Side-chain changes in a nanobody designed against PST_2887

The target is the uncharacterized protein PST_2887 from Stutzerimonas stutzeri.

Target sequence: MKRVALQSSSLRSLGYDPEQQILEVEFSSGALYRYEAVPPEVVQALLEADSLGRHFNQVFKPQHYRYWRID

Starting nanobody, numbered sequentially along the chain: QLQLVESGGGLVQAGGSLRLSCTASGRTGSMGWFRQGPGKEREFVASISGSGGNTYYADSVKGRFTISRDNAKNTLYLQMNSLKSEDTAVYYCAKVNLLLILLFPNDTGIIDVWGKGTRVTVSS

Predicted starting complex, target first:
Amino acid sequence: MKRVALQSSSLRSLGYDPEQQILEVEFSSGALYRYEAVPPEVVQALLEADSLGRHFNQVFKPQHYRYWRID
Amino acid sequence: QLQLVESGGGLVQAGGSLRLSCTASGRTGSMGWFRQGPGKEREFVASISGSGGNTYYADSVKGRFTISRDNAKNTLYLQMNSLKSEDTAVYYCAKVNLLLILLFPNDTGIIDVWGKGTRVTVSS
């Protein structure tokens, strides 16, 4: 999955597959996670947030999307 | 009608620095920088959210380039450090959709507002 590099203290890169609705997140620790069933409007809101890291923790994670680690 | 005007291009030696500016005639939301090298297609360089809070970079420039903005001045910036000969290109600012850039970073057909471009030449 193609990812775009981020300028964030906690997130390193982010990728999205709109057909499978999978959000792939690389953390600054090097951990790589996939979140399933993530609608494109949720990804749009994350990208447009004032702080991507804060939005991820305060808005995205509380939605409790299923996820798994792939590294 | 929205207009974008780039400035700050020029000739610089490898290892050097340059700062590009892009002034918009009005509010733009999310913005990005693209570049077109000799004989190449226009490619994504960096993008920034409307608030300026989130920035995104192509792998080839991460750690060397910094995108920023001053919304009071409707101005977008690209600070380019540690320049290499492969950074030689015409640089364009554009109004972007961040999700579409994530999905299709080099599909420039999705962009309807471009600046005129400013040329950067990096000599060895």

Every structure and outcome described here is computed, and none comes from measurement.

The first candidate changes binder Ile101 to Val and is predicted to strengthen binding. Neither residue keeps a steady contact with the target, so the contacts do not explain why the shorter side chain helps. This design becomes the incumbent, the best so far and the basis for further changes.

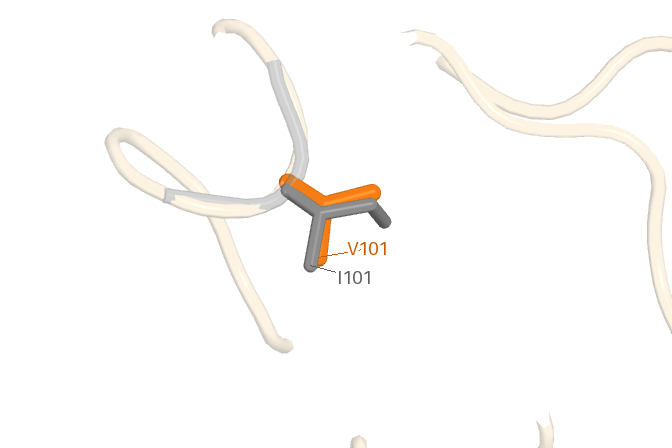
Ile101 to Val, with the old side chain in gray and the new in orange; target residues, blue in close-ups, are too distant to appear. These views use one predicted model apiece and draw its polar contacts as dashes; the text follows the consensus of the predictions, so the two can differ.

Changing Ser49 to Lys, Gly53 to Asn and Tyr56 to Val is predicted to weaken binding slightly, and the incumbent stays. The binder shifts, and Val56 only grazes target Gln7, whereas the tyrosine lies against target Val4, Leu6, Leu47 and Leu52 and hydrogen-bonds to the Leu47 backbone. Lys49 adds hydrogen bonds to the target backbone at Leu47 and Ala49, which may offset part of that loss. Binder position 53 remains marginal.

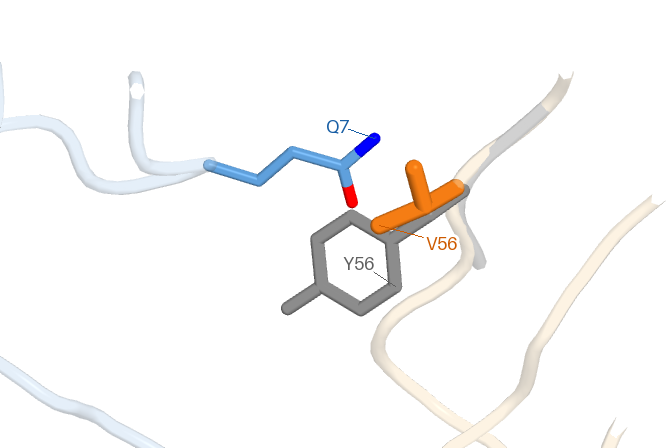
Tyr56 to Val beside target Gln7, with the old binder overlaid on the new pose.

A candidate combining Gly50 to Tyr, Ser51 to His and Tyr56 to Leu is predicted to weaken binding and is dropped. Tyr50 hardly reaches target Glu48, His51 rests on target Asp50 without the serine's hydrogen bond, and Leu56 retains only target Val4. Binder Asn54 also loses its hold on target Ala49 and Leu52. Any of these losses could contribute.

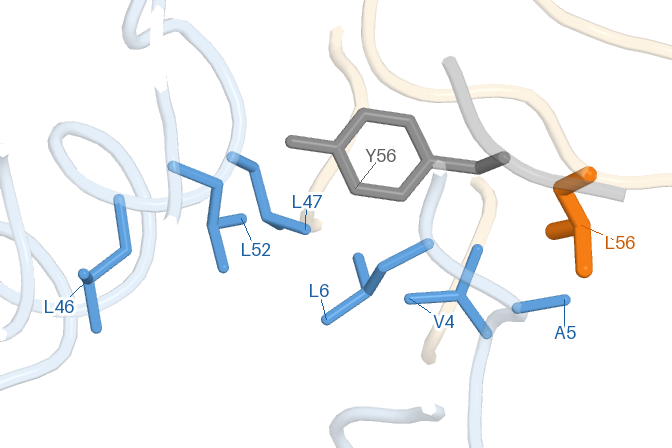
Tyr56 to Leu among target Val4, Leu6, Leu47 and Leu52.

Changing Phe104 to Tyr leaves predicted binding about the same, so it is not kept. The tyrosine brushes target Pro18, where the phenylalanine has no lasting contact. Meanwhile binder Tyr56 loses target Val4, and binder Tyr57 loses its backbone hydrogen bond with target Ala5.

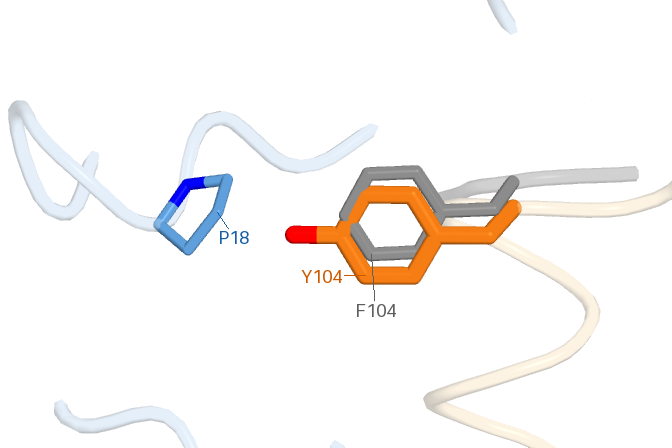
Phe104 to Tyr near target Pro18.

Together, Ser49 to Thr, Phe104 to Tyr and Asp107 to Pro are predicted to strengthen binding, and all three enter the incumbent. In a shifted pose, Tyr104 lies against target Tyr16 and Pro18, and the binder backbone at positions 101 and 104 hydrogen-bonds to target Lys2. Thr49 keeps the serine's contact with target Glu48, while Pro107 skims Lys2. Proline restricts the backbone and may help arrange this loop, since Tyr104 alone brings no gain, but no single change can take the credit.

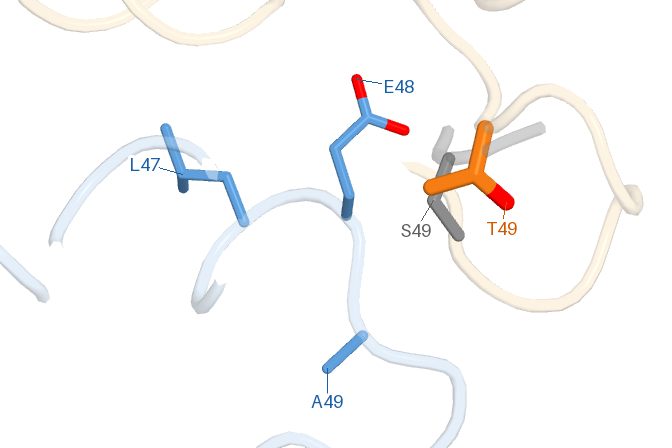
Ser49 to Thr beside target Leu47, Glu48 and Ala49.

With Ser30 changed to Asn, predicted binding is essentially unaltered, and the incumbent keeps serine. Both side chains hydrogen-bond to target Glu48, which suggests that either small polar residue can fill this role.

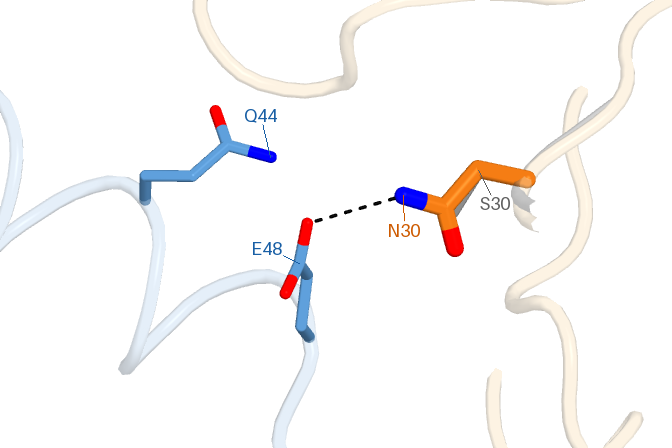
Ser30 to Asn with target Gln44 and Glu48.

The change of Ile110 to Gly is predicted to strengthen binding and is carried forward. Neither residue has a persistent target contact. Removing the side chain might let the loop settle differently, but the contacts offer no explanation.

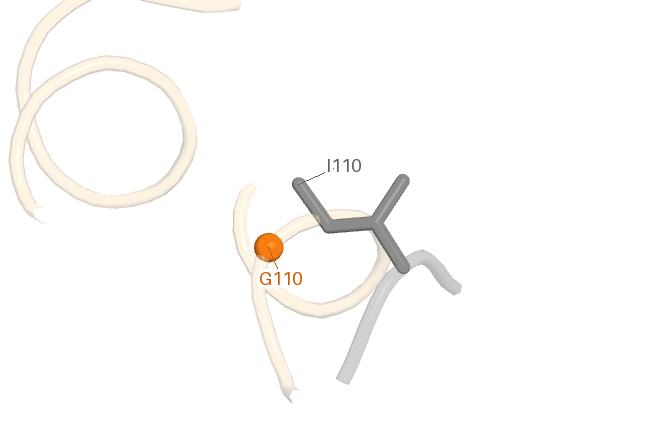
Ile110 to Gly, with the old binder overlaid on the new pose and no target residue near enough to draw.

Changing Tyr56 to Met is predicted to weaken binding greatly, and the tyrosine stays. Methionine still meets target Val4, Leu6 and Leu47, but has no hydroxyl to donate a hydrogen bond to the Leu47 backbone. Binder Ser51 also loses its bond to target Asp50, although backbone bonds form with target Ala5 and Gln7. Hydrophobic contact alone therefore seems a poor substitute for a rigid ring with a polar tip.

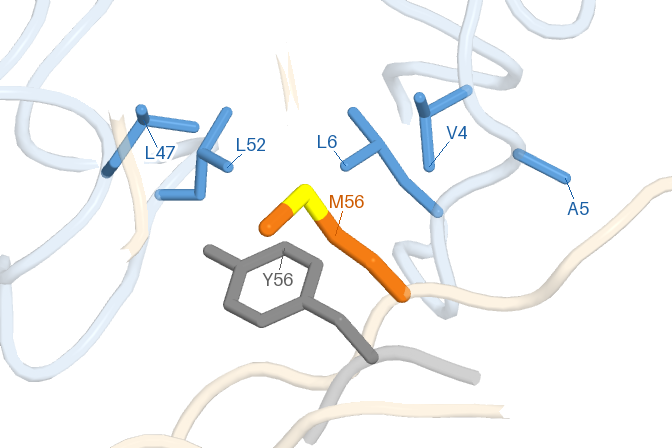
Tyr56 to Met among target Val4, Leu6, Leu47 and Leu52.

The next candidate, Gly50 to Ser, is predicted to weaken binding and is set aside. Serine adds only a glancing contact with target Glu48, while binder Tyr56, Val101 and Leu103 lose their respective contacts with target Val4, Lys2 and Arg3. A side chain here may disturb how the binder sits, a reading consistent with the earlier Tyr50 candidate.

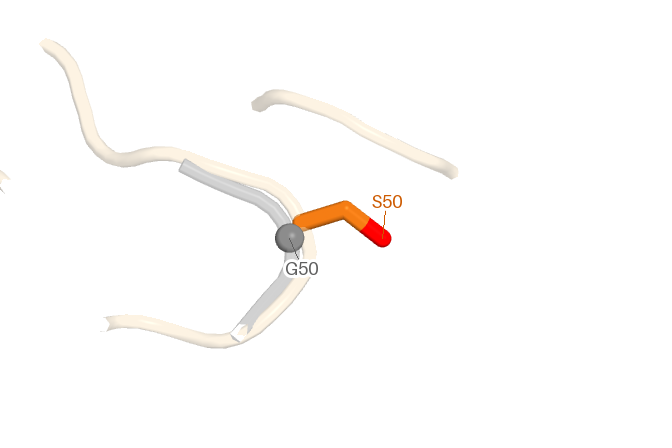
Gly50 to Ser, with no target residue close enough to be shown.

When Tyr56 to Phe, Leu99 to Trp and Pro107 to Tyr are combined, binding is predicted to weaken sharply, leaving the incumbent in place. The pose moves, and neither Phe56 nor Tyr107 holds a steady contact. Leu99 fits against Pro40, Val43, Gln44 and Leu47 on a target helix, whereas Trp99 meets target Tyr16, Pro18 and Val43. The indole may be too bulky for the leucine's site, though its effect is not isolated.

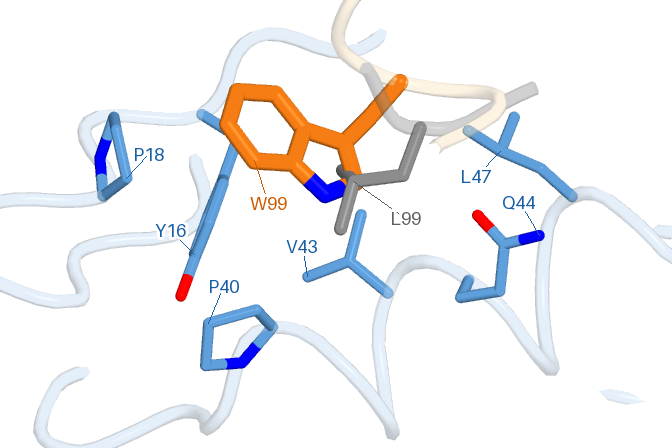
Leu99 to Trp with target Tyr16, Pro18, Pro40, Val43, Gln44 and Leu47.

Another candidate carries Thr49 to Met, Tyr56 to Met and Leu99 to His; it is predicted to weaken binding greatly and is discarded. As the binder shifts, Met49 keeps target Glu48, but Met56 loses target Leu47, and the more polar His99 retains only Leu47 of the helical patch. Met56 is already costly alone, so the share of the other changes is uncertain.

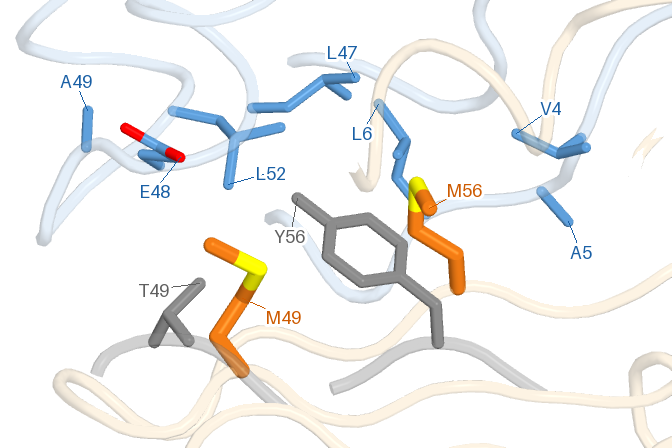
Tyr56 to Met and Thr49 to Met, with target Val4, Leu6, Leu47 and Glu48.

Changing Gly109 to Asp is predicted to strengthen binding slightly, which makes this the new incumbent. Neither residue engages the target steadily, and the contacts leave the small gain unexplained.

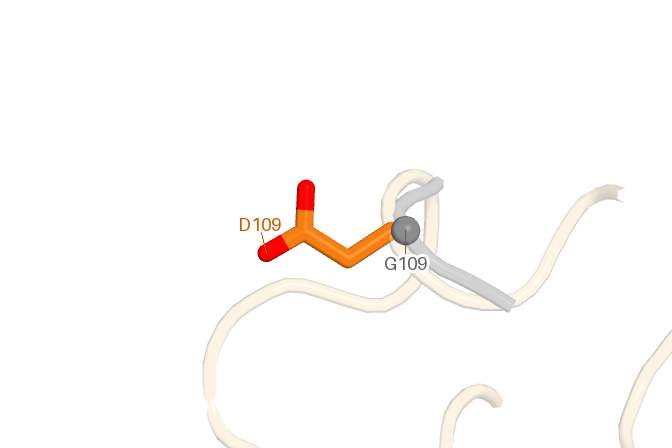
Gly109 to Asp, with no target residue within drawing range.

Taken together, Val101 to Ile, Leu103 to Phe and Tyr104 to Pro are predicted to weaken binding severely, and none is retained. The backbone hydrogen bonds from binder positions 101 and 104 to target Lys2 disappear, as does the tyrosine's packing against target Tyr16 and Pro18. Phe103 gives up target Arg3 while reaching Leu14 and Gly15. Proline removes both an aromatic ring and a backbone NH, a plausible cause, but Ile101 also reverses an earlier gain.

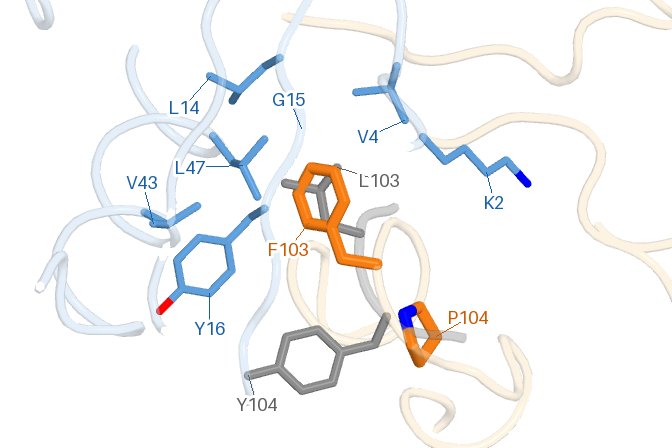
Leu103 to Phe and Tyr104 to Pro, with target Lys2, Val4, Leu14, Gly15, Tyr16 and Leu47.

For Val101 to Trp, binding is predicted to weaken greatly, so valine remains. Val101 hydrogen-bonds through its backbone to target Lys2, but the tryptophan variant cannot be placed reliably on the target, and its contacts are unknown. Valine's advantage over both isoleucine and tryptophan suggests limited room here.

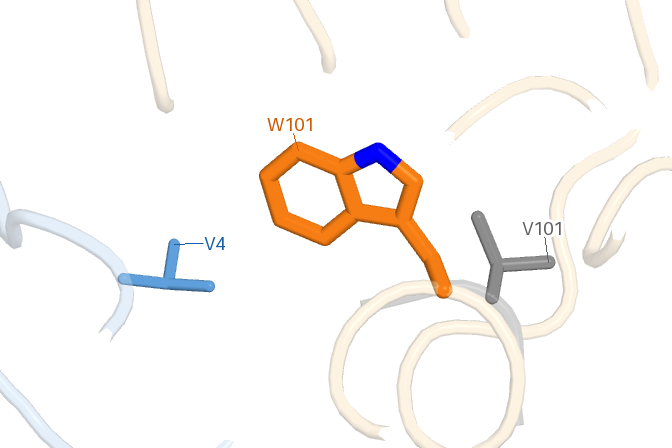
Val101 to Trp near target Val4.

Changing Leu102 to Glu is predicted to weaken binding, and the incumbent stands. Leucine spans target Val4 and Leu47, whereas glutamate keeps only Val4. A carboxylate beside these nonpolar side chains probably sheds water at a cost, which a new hydrogen bond from binder Asn97 to target Gln44 does not appear to repay.

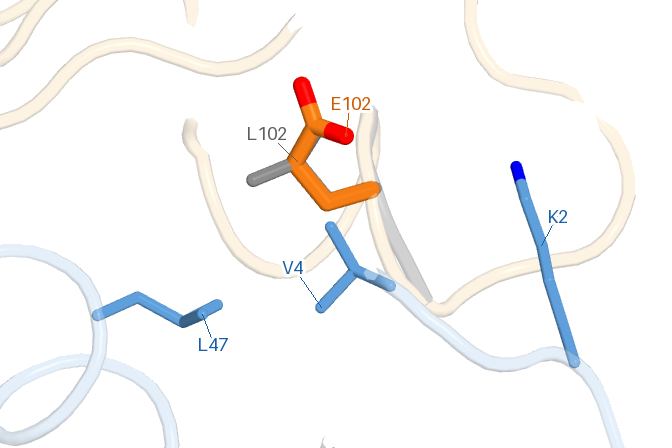
Leu102 to Glu with target Lys2, Val4 and Leu47.

The best design overall carries Ser49 to Thr, Ile101 to Val, Phe104 to Tyr, Asp107 to Pro, Gly109 to Asp and Ile110 to Gly. It is predicted to bind far more strongly than the starting nanobody, and its interface is modelled with confidence.

Final sequence: QLQLVESGGGLVQAGGSLRLSCTASGRTGSMGWFRQGPGKEREFVASITGSGGNTYYADSVKGRFTISRDNAKNTLYLQMNSLKSEDTAVYYCAKVNLLLVLLYPNPTDGIDVWGKGTRVTVSS

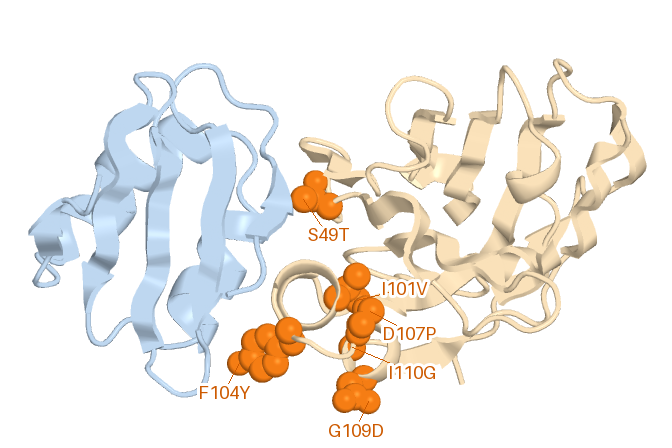
The final complex, with the target in pale blue, the binder in pale orange and side chains that differ from the start as orange spheres.

Against this target, the predictions favor a binder that covers the nonpolar surface around target Leu47 with aliphatic side chains. Binder Leu98 and Leu99 lie along the helix, while Leu102 and Leu103 bridge from Leu47 to Val4 on a target strand. Tyrosine is favored at binder position 56, where it both covers Leu47 and bonds to its backbone. In the company of Thr49 and Pro107, it also suits position 104, against target Tyr16 and Pro18.

Hydrogen bonds complete the modelled interface. Small polar side chains link binder Ser51 to target Asp50, Asn54 to the target backbone at Ala49 and Asp50, and Thr55 to target Gln7, while the binder backbone at 101 and 104 engages target Lys2. The predictions also favor binder Gly50, Val101, Gly110 and, slightly, Asp109, for reasons less evident from the contacts. They argue against replacing Tyr56, enlarging position 50 or 101, or placing a negative charge at 102. Tryptophan or histidine at 99 and proline at 104 also look unfavorable, although that evidence comes only from combined changes.